Q: The target is a DUF1493 family protein from Chitinophaga, possibly just one domain of it.

Target sequence: MQVKAPIFQVFIWFNMKEEIFIDLLAFVYKQSRAFDIPITMETSIEGDLGITGDDGEDFIIQFSNRYSIDISNFYFTKYFHPEPSISSMPSEIKILTVGQLMKAIEAQRLDDNVING

The starting binder, a 93-residue minibinder: DDDDDEELTDEEEFEVLRYLARLLVRIARQRGLPVERAFAPDDGRKFRRIMRNLRKLSAREFERILGSVPEGFSDEDKIRYIVAAVERLARRR

Computed backbone of the complex, before any changes:
């Protein structure tokens, strides 16, 4: 007996990951307007694209809405500098990359465990 | 009936971005490169050239360009074709 259903399901899953990545690239380009640089799995949302403060919050909300991501345990101040006031505070902001957004889509949630696990 | 030449909507622009991203990912796969390195520096310049001129074209004009791309072209030749067609049409403005 040949069991074809698991092979077909694996093939569909693989193609879905590529289509999700293509869609995410388009989303990140649209939100950042950074058409003049390559965007890859290693691209950081704040560090490379300059998305910070309120724009960072909007980015995450739009990301959550588009991909149906649970962000209830996501703490923005760990990953995005707040809007700078009159003093710049050095902070050890954690890096959030496009590849980590892919992990969040696969997990259907964005939190420290998804990003760092 | 006079709105055939309206600018691309945000959703239409997103679809253009998705189409272009797909070509770049396919090129990376055809070359055996990791998908996460879909853009080479030269490909980024082509992408920027398309996007810079996109707002000078209507959705109808861009759809005509996409429909005219020869099926037999490699994905790389498709991108080059689209760049040239977009720039040629934008110059007539």

How does it sit?

A: Its first helix lies along the target helix that runs through Glu18 and Lys30, mixing nonpolar contacts with salt bridges. A binder loop and the second helix meet target Tyr29 and the loop from Phe35 to Met41. All structures here are computed rather than measured, as is every verdict on whether a mutation strengthens, weakens or maintains binding. Each trial is compared with the baseline, the best design so far.

Q: What does L17W do in the binder's first helix?

A: The predicted effect is negative. Leu17 rests against target Ala26, Lys30 and Phe35, whereas tryptophan keeps Ala26 and trades the others for Tyr29. Binder Phe39 also shifts from target Tyr29 and Pro38 to Leu25, suggesting that the bulky ring disturbs the surrounding fit.

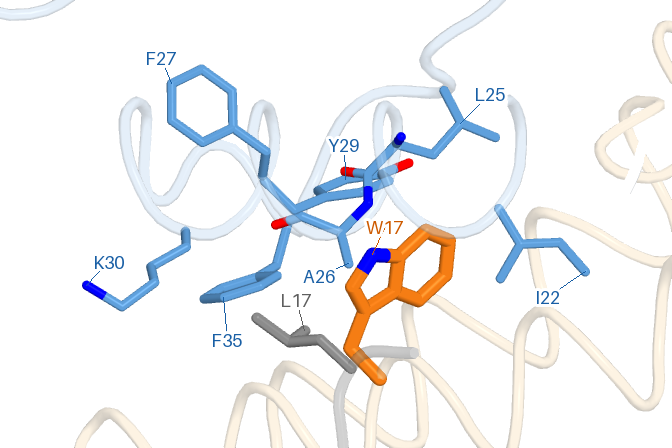
L17W near target Ala26, Tyr29, Lys30 and Phe35, with the old side chain gray, the new one orange and target residues blue. In every panel, a dashed line is a polar contact in that particular model; the text counts only contacts that most of the models share.

Q: And V25L, further along that helix?

A: Its predicted effect is neutral. Valine touches target Glu18, Phe21 and Ile22; leucine exchanges Glu18 for target Leu25. Either nonpolar side chain appears to cover this patch adequately.

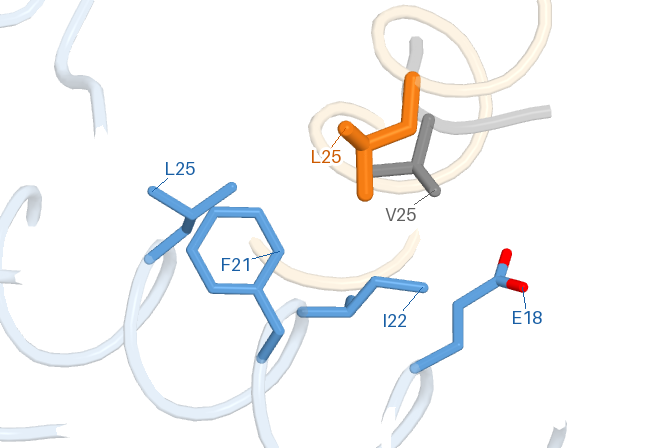
V25L with target Glu18, Phe21, Ile22 and Leu25.

Q: What about F14L, also in the first helix?

A: Predicted binding holds about level. Phe14 spreads across target Asp23, Ala26, Phe27, Lys30 and Arg66. Leucine loses Asp23 and Phe27, while binder Asp10 gains contact with Lys30. A smaller hydrophobic group seems sufficient, but Phe14 stays.

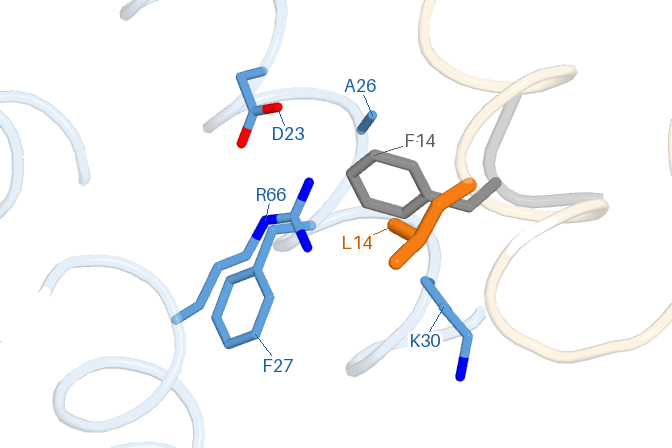
F14L with target Asp23, Ala26, Phe27, Lys30 and Arg66.

Q: How does E36I fare in the binder's loop?

A: It has a negative predicted effect. Glutamate lies against target Met41, and isoleucine meets Pro38 and Thr40 instead. Losing Met41 may matter, or a branched, nonpolar residue may suit this loop poorly.

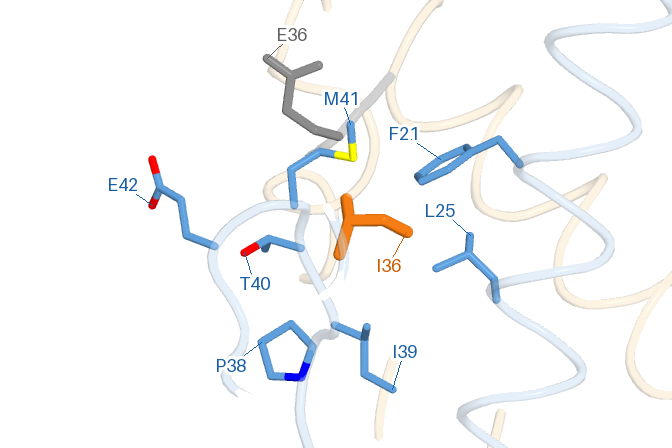
E36I beside target Pro38, Thr40 and Met41.

Q: Next is R22K, in the first helix.

A: The prediction is essentially unchanged. Like arginine, lysine forms a salt bridge with target Glu19 and leans on Ile22. Both offer a positive charge on a long chain, which probably makes them interchangeable here.

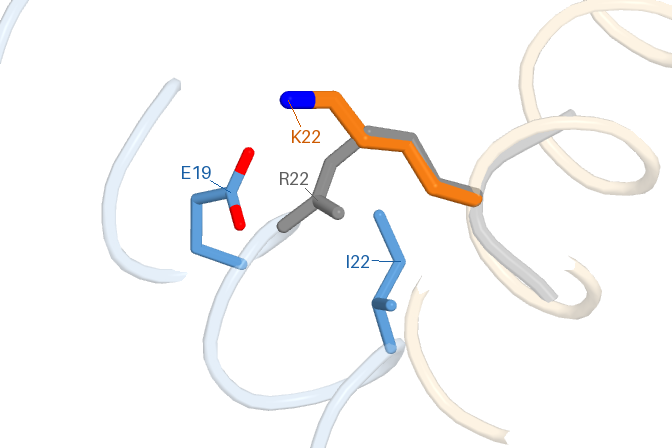
R22K with target Glu19 and Ile22.

Q: What happens with F14K?

A: The predicted effect is strongly negative. The ring's contacts around target Ala26 and Phe27 give way to a complex that cannot be modelled reliably. Plausibly, lysine covers that nonpolar surface poorly and is repelled by target Lys30 and Arg66.

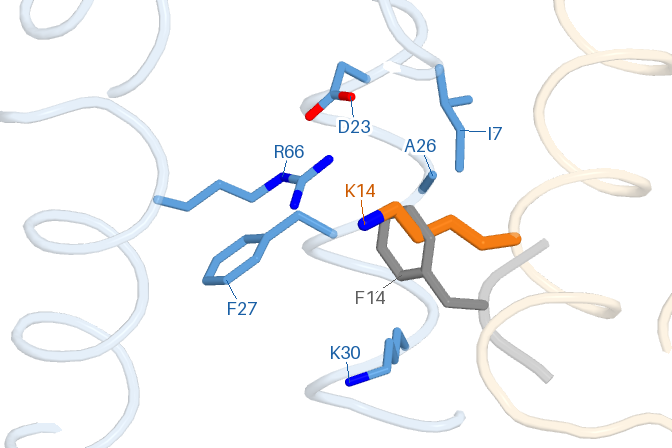
F14K near target Phe27, Lys30 and Arg66.

Q: Back in the loop, what comes of F39V?

A: This mutation is neutral in the predictions. Phenylalanine touches target Tyr29 and Pro38, and valine retains only Pro38, so the reach to Tyr29 looks dispensable from this position.

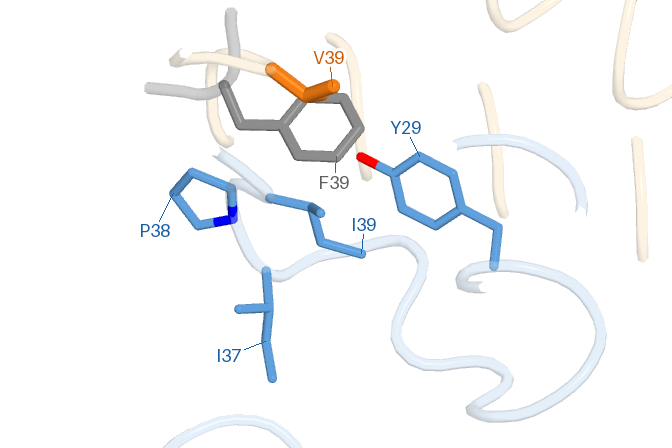
F39V with target Tyr29 and Pro38.

Q: And F14D?

A: A large negative effect is predicted. No dependable binding arrangement emerges to replace the one with Phe14 against the target helix. Aspartate might seem a match for target Lys30 and Arg66, but with either charge faring badly and leucine tolerated, hydrophobic coverage is the likelier requirement.

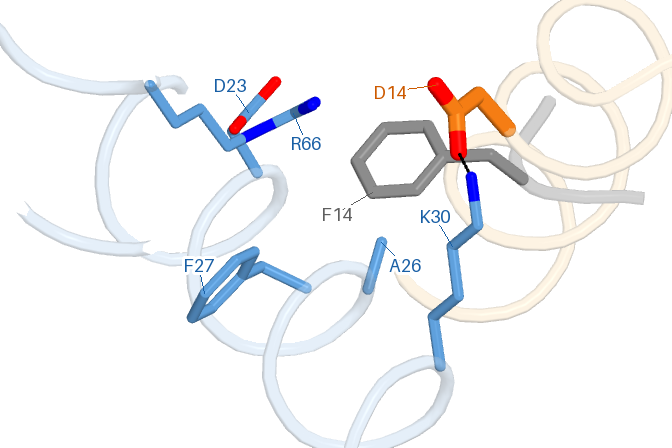
F14D near target Asp23, Phe27, Lys30 and Arg66.

Q: What does L17E do?

A: Here the predicted effect is negative. Leucine sits among target Ala26, Lys30 and Phe35, but with glutamate the binder's placement becomes uncertain. Burying a charge there probably costs more than any attraction to Lys30 repays.

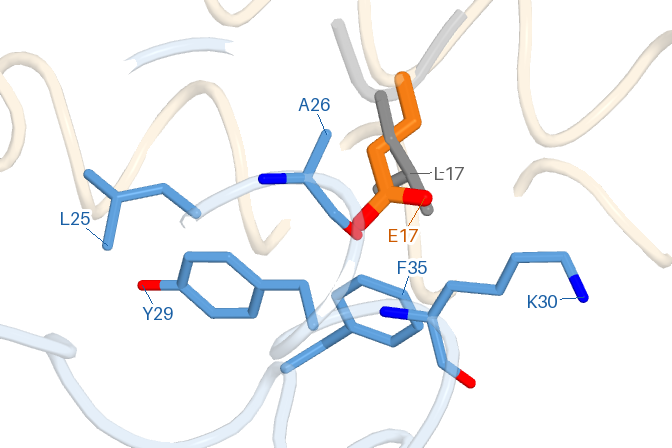
L17E near target Ala26, Lys30 and Phe35.

Q: How does V25Y compare with the baseline?

A: The predicted effect is positive, and this becomes the new baseline. Tyrosine keeps valine's contacts with target Glu18, Phe21 and Ile22 and adds a hydrogen bond to Glu18. Since leucine makes no real difference, the gain may come from pairing a broad ring with a polar tip.

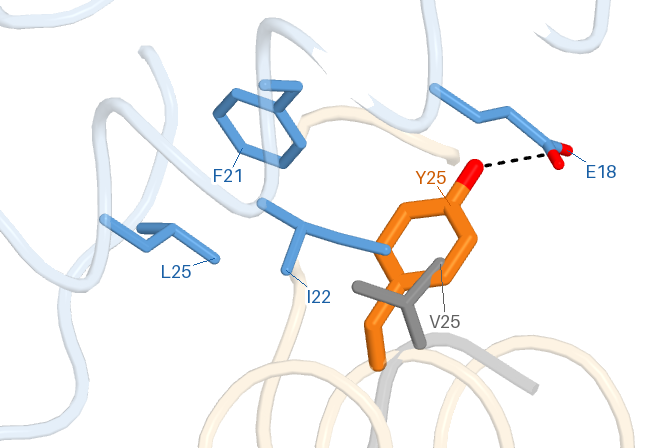
V25Y with target Glu18, Phe21 and Ile22.

Q: With Tyr25 in place, what about F47I in the second helix?

A: It makes little predicted difference and is not kept. Phe47 contacts target Tyr29 and Phe35, while isoleucine reaches only Phe35, which is apparently enough.

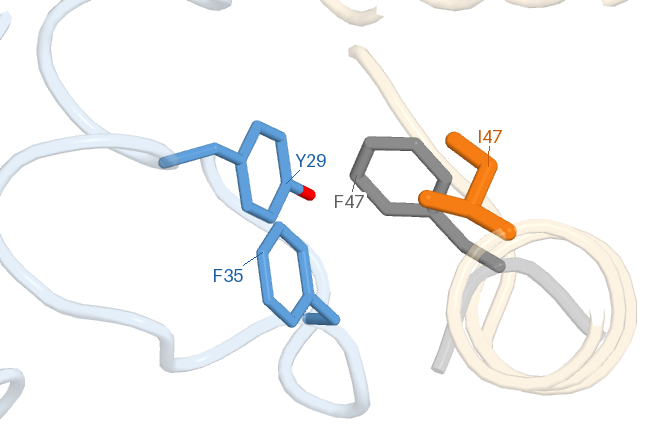
F47I with target Tyr29 and Phe35.

Q: What is the result of F14Y?

A: The effect on predicted binding is negative. Tyrosine keeps target Ala26, Phe27, Lys30 and Arg66 but loses Asp23, and the design falls back even though binder Asp10 and Glu13 gain salt bridges with Lys30. Leucine loses Asp23 without penalty, so the added hydroxyl is the more likely cause, perhaps through crowding or partial burial.

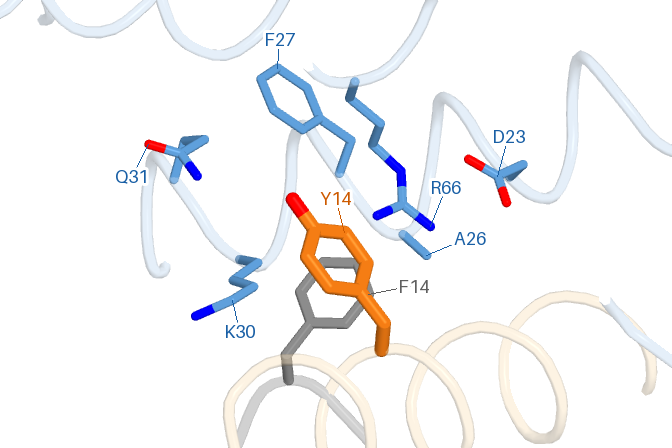
F14Y with target Asp23, Ala26, Phe27, Lys30 and Arg66.

Q: And F47W?

A: This comes out strongly negative in the predictions. Where phenylalanine nestles against target Tyr29 and Phe35, tryptophan leaves no trustworthy model of the complex. Given that the smaller isoleucine is accepted, the larger ring may simply not fit.

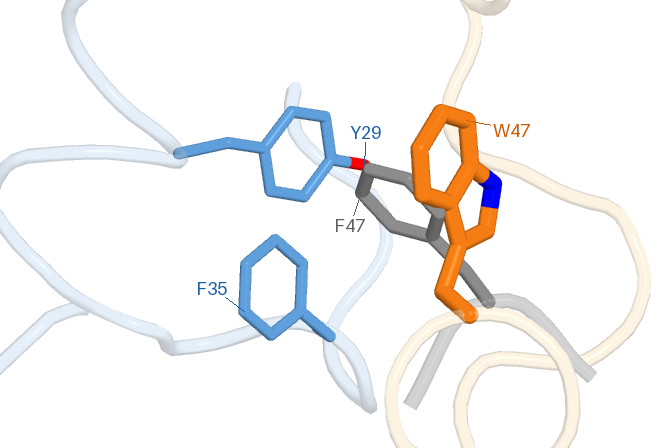
F47W near target Tyr29 and Phe35.

Q: What does M51L do, a turn further along the second helix?

A: Its predicted effect is negative. Leucine touches target Phe35 just as methionine does, but binder Leu17 and Phe47 both lose their contact with that ring. The flexible, unbranched methionine may let the whole cluster settle together.

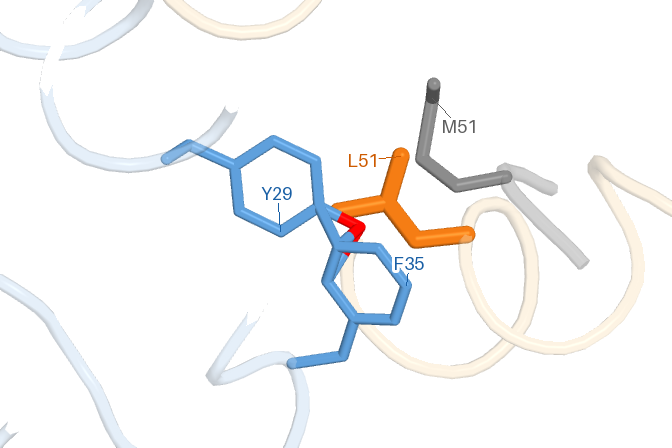
M51L with target Tyr29 and Phe35.

Q: What about E12Q, early in the first helix?

A: A positive effect is predicted, so Gln12 joins the baseline. Neither glutamate nor glutamine makes lasting contact with the target here, though binder Asp10 gains a salt bridge with target Lys30. Removing a charge from this acidic stretch may help indirectly, but the contacts do not settle the cause.

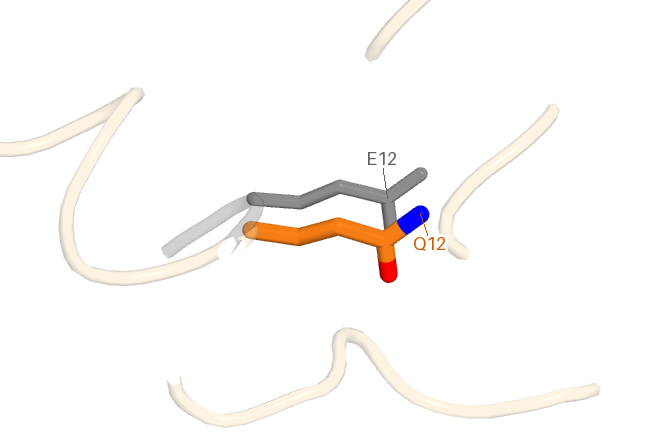
E12Q, with no target residue near enough to draw.

Q: And L17I?

A: For this mutation the predicted effect is positive, and it is carried forward. Isoleucine meets the same target residues as leucine, Ala26, Lys30 and Phe35, while binder Phe39 gains target Ile37. With tryptophan and glutamate both unfavorable, the site seems to want a medium-sized aliphatic group, and isoleucine's branching may fit more snugly.

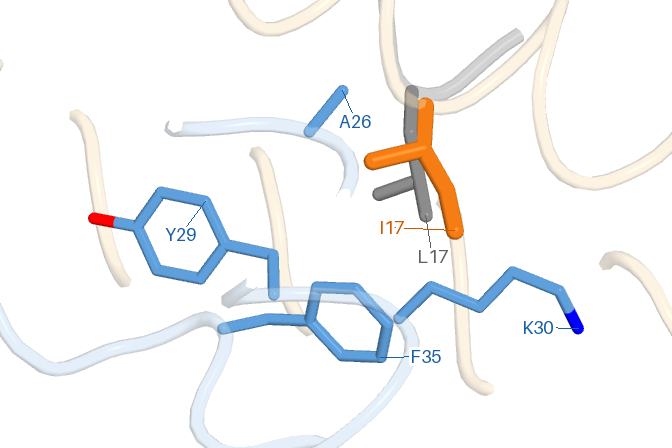
L17I with target Ala26, Lys30 and Phe35.

Q: Which design is best overall?

A: The one combining E12Q, L17I and V25Y, whose predicted binding is far better than the starting design's.

Final sequence: DDDDDEELTDEQEFEVIRYLARLLYRIARQRGLPVERAFAPDDGRKFRRIMRNLRKLSAREFERILGSVPEGFSDEDKIRYIVAAVERLARRR

Its interface is modelled with confidence. Binder Asp10 and Glu13 form salt bridges with target Lys30, and binder Glu36 and Ala38 make backbone hydrogen bonds to target Met41 and Ile39, respectively. Tyr25 still lies against target Glu18, although their hydrogen bond does not appear in this model.

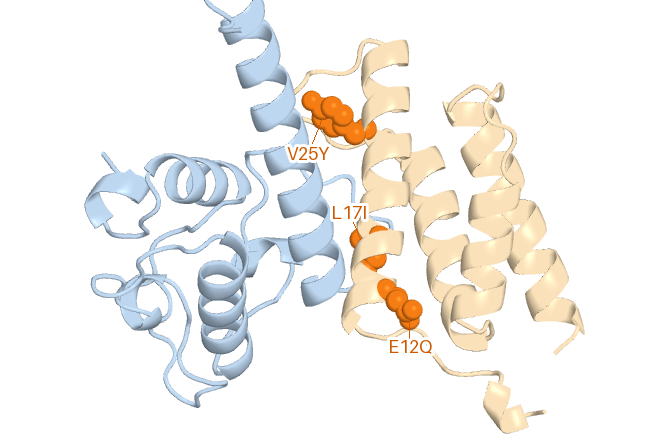
The final complex, with the target pale blue, the binder pale orange and the mutated side chains as orange spheres.

Q: So what does this target want from a binder?

A: The predictions favor hydrophobic side chains of the right size along its helix and around Phe35. Binder position 14 does best with phenylalanine or leucine, 17 with isoleucine, 47 with phenylalanine or isoleucine, and 51 with methionine. Tyrosine is preferred at 25, facing target Glu18, Phe21 and Ile22.

Around that core, the favored design has positive charges facing target Glu19, Asp23 and Asp36, and negative ones facing Lys30 and Arg33. Lysine can replace arginine at binder position 22, valine can replace phenylalanine at 39, and glutamine is preferred to glutamate at 12.

The predictions argue against a charge or tyrosine at 14, glutamate at 17, tryptophan at 17 or 47, isoleucine at 36 and leucine at 51.